# Minibinder mutations against a Tenacibaculum CAP domain

The binder covered a largely nonpolar stretch of strands, with neighbouring loops and helices, on a CAP domain-containing protein from Tenacibaculum. All structures and binding effects described here were computed, not measured.

Target sequence: MNEHRSSIGKNTLIFNDQIADIALEHTQYMIDKNKISHDNFDTRFIEVRNLVNAIAFGENVASRQRNAQEVVTGWLNSPGHRENIEGNYTHTGIGIKKDSKNNYYFTQLFYTK

Starting binder, 63 residues in three helices: LSMEELLAIFSGMGVESWSEETKEKLHKAAQEIMKNEPDPKKLGKKFFEAYEKFKKEEEELQQ

The two are predicted to dock like this:
């Protein structure tokens, strides 16, 4: 019987303010487009790699939008998101922002140095 | 902020396996942060700080 030791290395994340700023820039981009997306994912990976020498990178995006009588929730994980998280990411940054209609969008970035 | 969105923000950080009590505490804290913090440059870090707080509480529950 295998116990709860499966989380070795999981959840040992350090928040990185510079990566959070990159995440927030993408959140603003999604606000401007009124749509969540992984647009420019490869560019963000290159930017993060150059900034912190990341060897692995993951991204999660989501939003909550309210129109007249409806709340619309959307979210997308980057390809390989689950595997990358369990692959011992070491750092994260989270960018959350509301648009002018109080819909919010978020981007979370993860990296391994 | 829905619970589904909260779990997406913290996807892969173990929150989905926490007790429902602890998940609800984090959810309420995140909603308060969203309501009370006008500076978007601070929101993500405060979400992470709330996560760290309740991760510690959840670990104590699992002892």
């Amino acid at each position: 019987m295998n116990e709860h030791r499966s989380s070795i290395g999981k959840n040992t994340l350090i928040f990185n303010d510079q990566i959070a700023d990159i995440a927030l820039e993408h959140t603003q981009y999604m606000i401007d487009k009124n749509k969540i997306s992984h647009d420019n994912f490869d560019t963000r990976f290159i930017e993060v790699r150059n900034l912190v020498n990341a060897i692995a990178f993951g991204e999660n995006v989501a939003s909550r939008q309210r129109n007249a009588q409806e709340v619309v929730t959307g979210w997308l994980n980057s390809p390989g998101h689950r595997e990358n998280i369990e692959g011992n990411y070491t750092h994260t940054g989270i960018g959350i922002k509301k648009d002018s209609k109080n819909n919010y969008y978020f981007t979370q970035l993860f990296y391994t140095k | 902020l829905s619970m589904e969105e909260l779990l997406a923000i913290f996807s892969g950080m173990g929150v989905e396996s926490w007790s429902e009590e602890t998940k609800e505490k984090l959810h309420k804290a995140a909603q308060e942060i969203m309501k009370n913090e006008p500076d978007p440059k601070k929101l993500g870090k405060k979400f992470f700080e709330a996560y760290e707080k309740f991760k510690k509480e959840e670990e104590e529950l699992q002892q």

The binder's first helix lay by target N60, R64 and F106, and its third by target L13, F15, D17 and I96. Each mutant was built on and compared with the best design so far, called the template. Mutations always refer to the binder.

## E5F, I9L and K28E

Together, E5F, I9L and K28E were predicted to improve binding. In helix 1, E5 had hydrogen-bonded to the backbone of target R64. F5 gave up that bond but packed against target S63, R64, Y104, Y105 and F106, a partly aromatic patch suited to a nonpolar ring. L9 kept the isoleucine's contact with target F106 and added I94. Position 28, in helix 2, had no lasting contact either way. This mutant became the template.

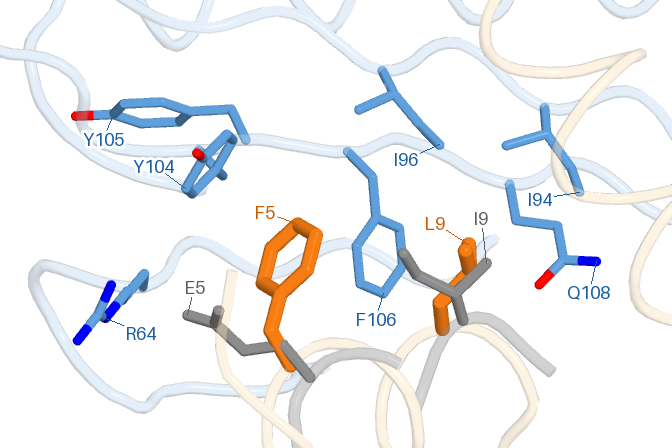
E5F and I9L near target R64, I94, Y104 and F106, with old side chains gray, new ones orange and target residues blue. Only one of the repeated predictions is pictured each time, with dashes for its possible hydrogen bonds; a bond that most other predictions lack is treated as absent in the text.

## K41N, G44Y and K45V

Predicted affinity was far lower with K41N, G44Y and K45V, all in helix 3, and no reliable pose emerged. K41 had rested on target L24, while K45 had lain against target F15 and formed a salt bridge with D17, which valine cannot make. G44 had grazed target F15, I94 and I96, so a tyrosine there may have lacked room.

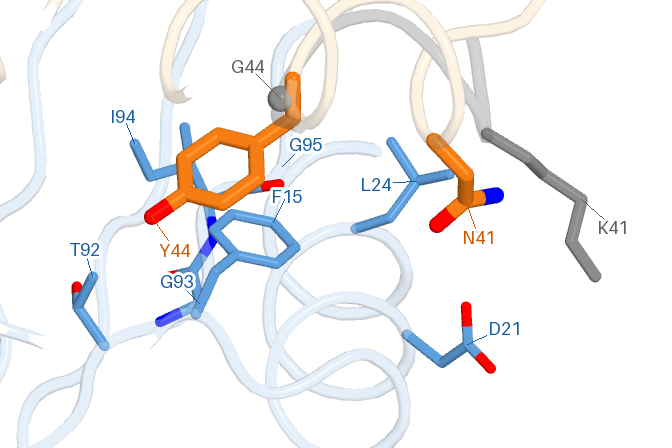
G44Y and K41N, overlaid on the template's pose, near target F15, L24 and I94.

## L9D, G44M and E59F

The mutant carrying L9D, G44M and E59F underperformed badly in silico and could not be placed with confidence. Aspartate put a charge where L9 had met target I94 and F106, and methionine added bulk at position 44; either could have been responsible. E59, in helix 3, had made no persistent contact.

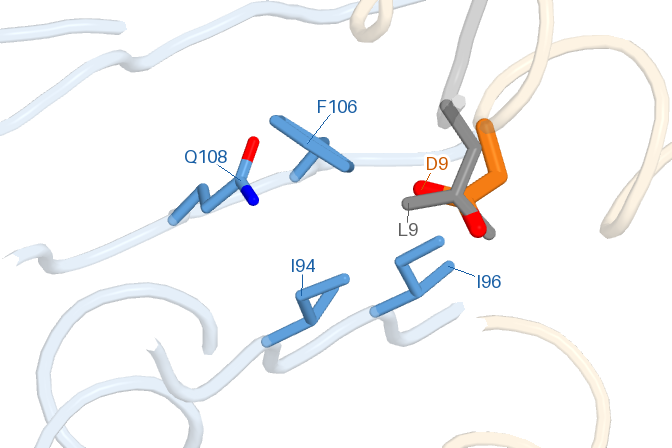
L9D beside target I94, I96, F106 and Q108.

## A8W, G12Y and K41Y

A8W, G12Y and K41Y were expected to reduce affinity sharply. In helix 1, A8 had touched target F106 and made backbone hydrogen bonds to N60 and Q69; W8 lay on target V71 and T73 instead. Y12, in the following loop, reached target N60 and W75, and Y41 stayed on target L24. Binder F5 lost target Y105 and F106, and binder L9 lost I94, suggesting that the added bulk pried helix 1 from its seat.

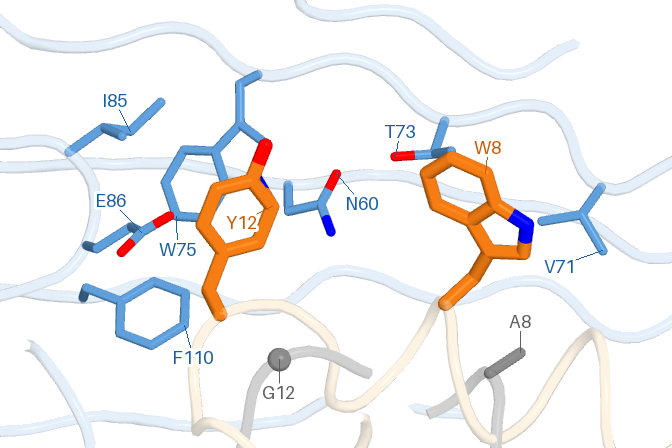
A8W and G12Y near target N60, V71, T73 and W75.

## F5E

With F5E alone, the modelled interface deteriorated. The restored glutamate touched only target R64 and F106, losing S63, Y104 and Y105, and binder L9 slipped off target I94. This reversal isolated the value of F5: its broad nonpolar face apparently served better than a negative charge, even beside an arginine.

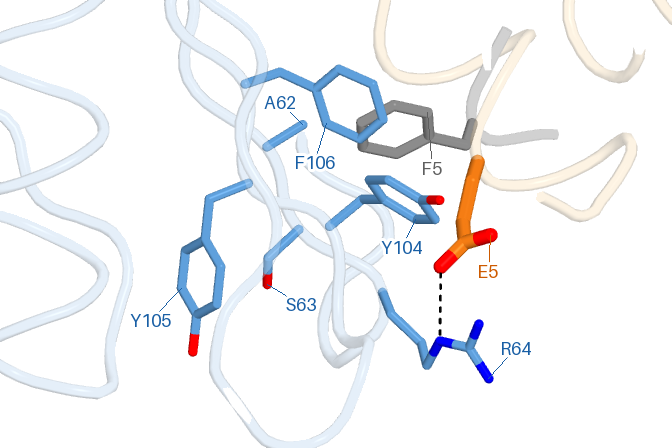
F5E beside target S63, R64, Y104, Y105 and F106.

## L9D, F10Q and L43E

Combining L9D, F10Q and L43E was predicted to impair binding severely, and left the pose uncertain. L9 had packed against target I94 and F106, its neighbour F10 had brushed target I94, and L43 in helix 3 had covered target I96. Polar replacements would be costly to bury against these side chains, though their separate effects were unresolved.

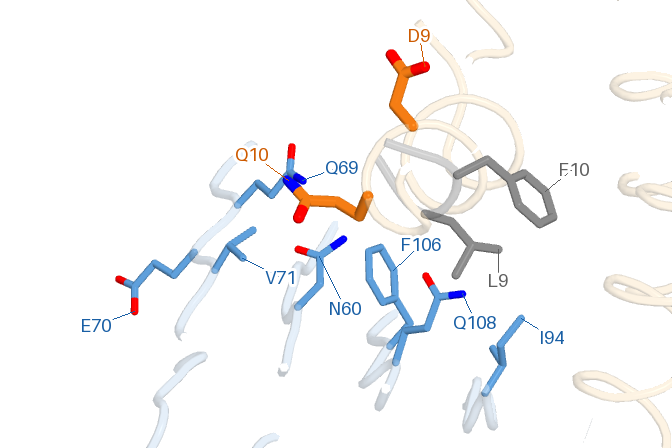
L9D and F10Q, overlaid on the template's pose, near target I94, F106 and Q108.

## G12P

G12P was expected to enhance affinity. The glycine, in the loop after helix 1, had only skimmed target E86, whereas proline packed against target W75. Binder S2 also gained a hydrogen bond to target R64, binder F5 reached V71, and the backbone of binder L9 bonded to Q108. Proline stacks well on aromatic rings and restricts the backbone, which may have settled the whole segment. This mutant became the template.

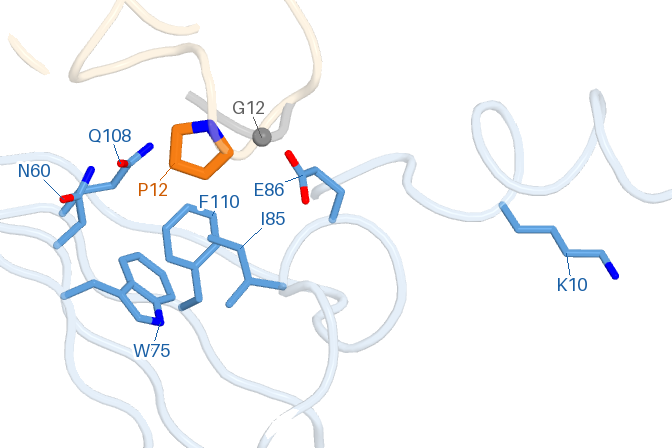
G12P near target N60, W75, E86 and Q108.

## E4Y, F5V and K55H

Predicted affinity was lower with E4Y, F5V and K55H. In helix 1, Y4 spread over target Q65, R66, N67 and A68, where glutamate had done little, but V5 kept only target R64 and F106 from the phenylalanine's patch. Position 55, in helix 3, remained marginal. The new tyrosine contacts apparently did not make up for the smaller residue 5.

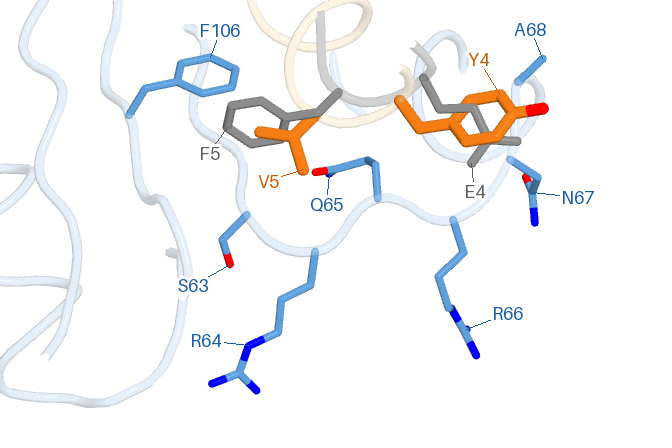
F5V and E4Y near target R64, Q65, N67 and F106.

## E52P

The E52P mutant underperformed in silico. E52 had scarcely reached target L13, and proline made no stable contact. Binder M13 lost target F110, and binder F5 lost A62. Proline lacks the backbone NH that a helix needs, so distortion of helix 3 was a plausible cause.

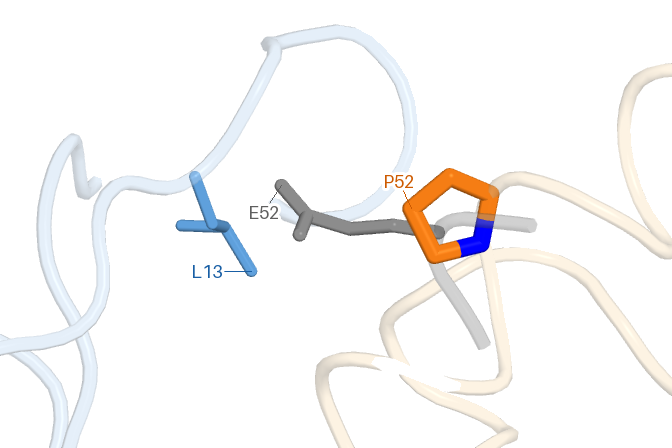
E52P beside target L13.

## S2E, L9I and G44R

The modelled interface deteriorated greatly with S2E, L9I and G44R, and the binder shifted. Near the N-terminus, E2 lost the serine's hydrogen bond to target R64. I9 retained target I94 and F106 but no longer packed on Q108. R44 reached target F15 and A20 and formed salt bridges with D17 and D21, yet accommodating so long a side chain may have displaced the binder.

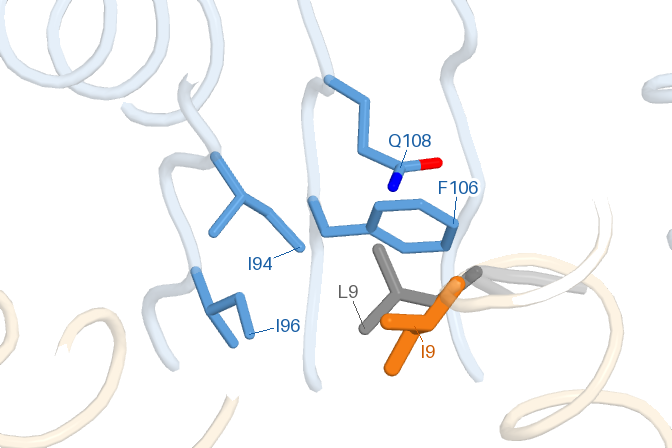
L9I beside target I94, I96, F106 and Q108.

## E4P, K41R and F54Y

E4P, K41R and F54Y left predicted affinity about the same, and the template was kept. Position 4 still only grazed target V71, R41 rested on target L24 as lysine had, and position 54 in helix 3 stayed out of steady contact. Proline was probably tolerated because the first turn of a helix has little need of its backbone NH.

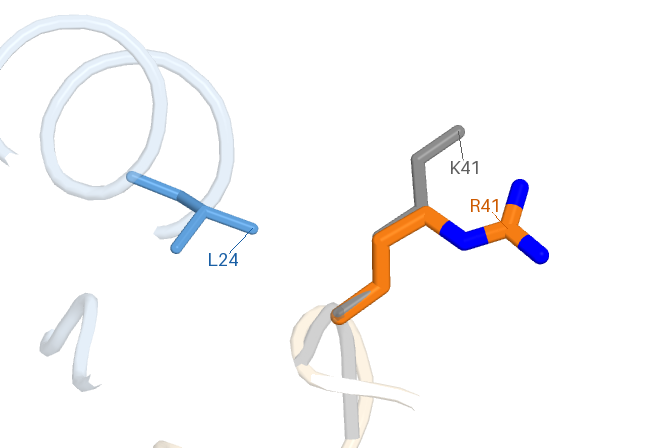
K41R beside target L24.

## F48I

On its own, F48I was predicted to impair binding greatly. F48, in helix 3, had spanned target L13, F15, T92 and I94. Isoleucine no longer reached L13, and the salt bridge from binder K45 to target D17 disappeared, although binder K41 gained one with D21. A short, branched side chain seemed a poor substitute for the flat ring.

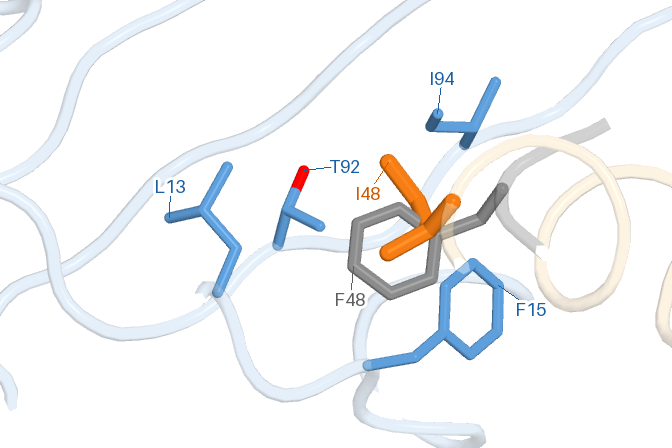
F48I among target L13, F15, T92 and I94.

## G14E, K45R and F48H

G14E, K45R and F48H were expected to reduce affinity. Loop position 14 made no lasting contact before or after, and R45 preserved the lysine's interactions with target F15 and D17. H48 still met target L13, F15 and T92, and hydrogen-bonded to the L13 backbone, but lost I94. The smaller, more polar ring was the likeliest cause.

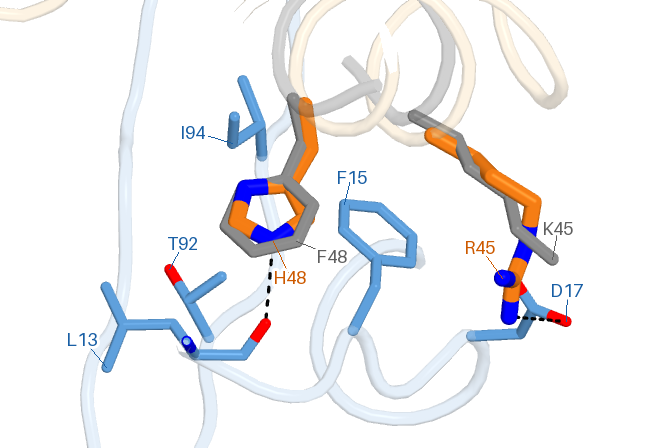
F48H and K45R near target L13, F15, D17 and I94.

## L1W, P12L and K45M

With L1W, P12L and K45M, predicted affinity was much lower. L1 had packed and hydrogen-bonded at target Y104, whereas W1 merely brushed target R64. L12 kept target W75 and added F110, but the hydrogen bonds gained with proline were gone. M45 stayed on target F15 without the salt bridge to D17. No single loss could be assigned the blame.

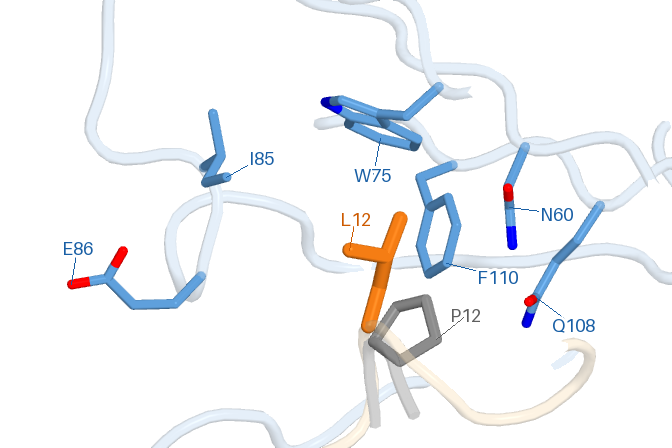
P12L near target W75, Q108 and F110.

## K41R

K41R alone was predicted to leave binding essentially unchanged, and was not carried forward. Arginine, like lysine, lay against target L24, presumably through the nonpolar stem that both share.

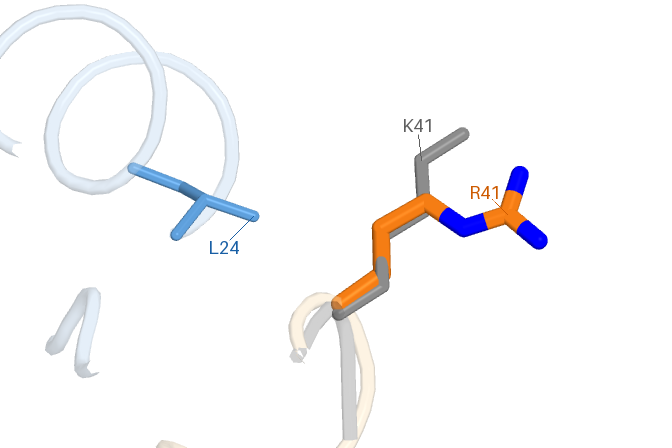
K41R next to target L24.

## F5E, P12R and P40D

The combination of F5E, P12R and P40D strongly underperformed in silico, and the pose moved. E5 retained only target R64, and R12 left target W75 for N60 and F110. In helix 3, D40 kept target K97 but lost the proline's contact with L24. Each mutation put a charge in place of nonpolar packing, and F5E had already been unfavorable alone.

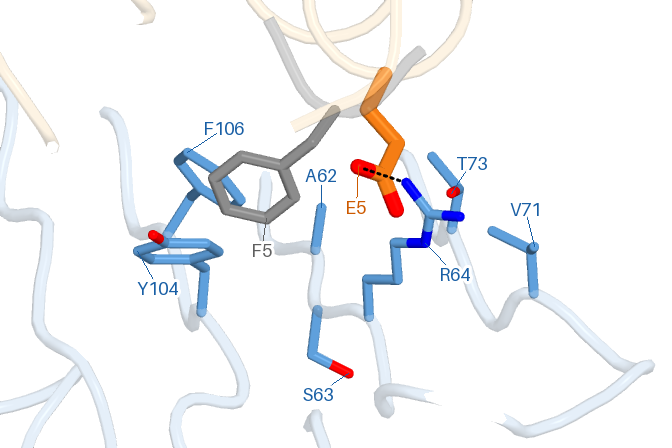
F5E near target A62, R64, V71, Y104 and F106.

## F48L

Predicted affinity was lower with F48L. Leucine held target F15 and T92 but lost L13 and I94, again suggesting that nonpolar character was insufficient without the ring's reach. The contacts did not explain why leucine cost less than isoleucine.

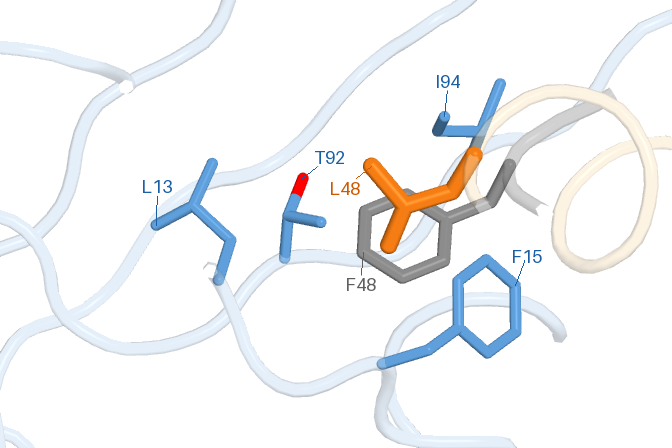
F48L among target L13, F15, T92 and I94.

## F5L, P12T and K45N

The modelled interface deteriorated with F5L, P12T and K45N. L5 covered much of the phenylalanine's patch but missed target R64 and Y105. T12 still touched target W75, though binder L9 lost its hold on target Q108. N45 kept target F15 without pairing with D17. These partial losses may have added up.

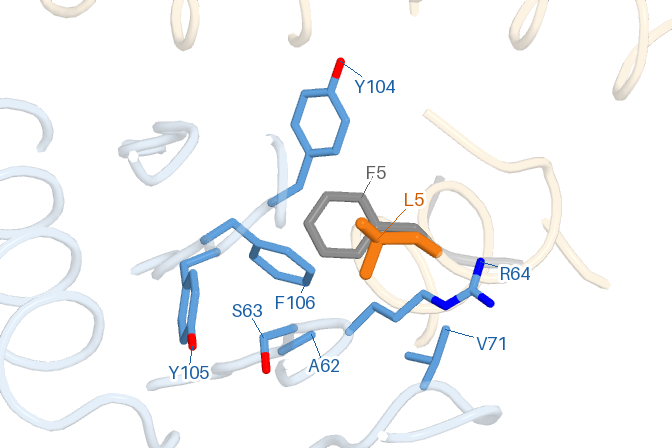
F5L near target A62, R64, Y104, Y105 and F106.

## K45H

K45H made little difference to predicted affinity, so the template stayed. Histidine remained against target F15 and replaced the salt bridge to D17 with a hydrogen bond, suggesting that a polar partner could suffice without a full charge.

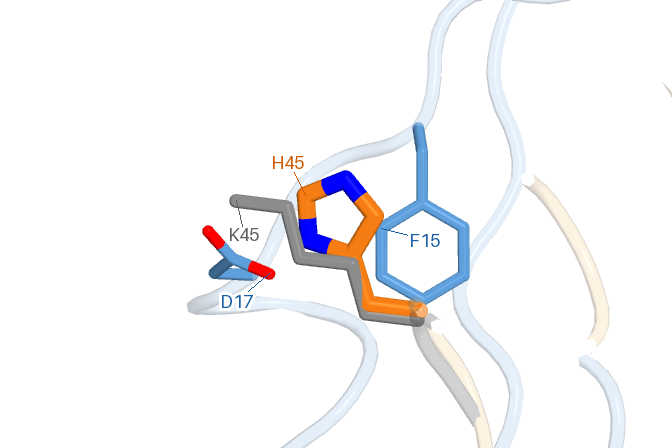
K45H beside target F15 and D17.

## The resulting design

The best design carried E5F, I9L, G12P and K28E. It far outperformed the starting binder in silico, and its interface was modelled with confidence.

Final sequence: LSMEFLLALFSPMGVESWSEETKEKLHEAAQEIMKNEPDPKKLGKKFFEAYEKFKKEEEELQQ

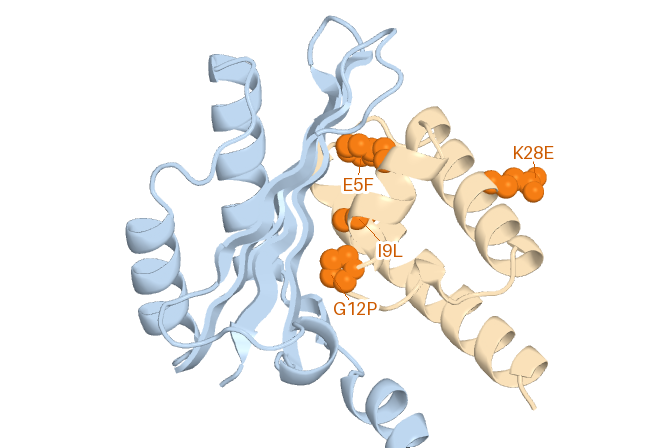
The final complex, with the target pale blue, the binder pale orange and side chains that differ from the start as orange spheres.

## What the predictions favored

The predictions favored phenylalanine at binder position 5, against target R64 and Y104 to F106, and at position 48, across target L13, F15, T92 and I94. They also favored proline at position 12, against target W75. Single mutations supported all three. Nonpolar binder residues filled out the interface, with L9 on target I94 and F106 and L43 and F47 on target I96, though these were not tested singly.

The edges allowed some freedom. Binder position 41 accepted lysine or arginine against target L24, and position 45 accepted lysine or histidine, both able to lie on target F15 while bonding to D17.

The predictions argued against smaller side chains at binder positions 5 and 48, and against proline at position 52 within helix 3. Charges on the nonpolar strands and bulk at binder positions 8 and 44 also looked best avoided, although much of that evidence came from combined mutations. New contacts counted for little when the established packing was lost.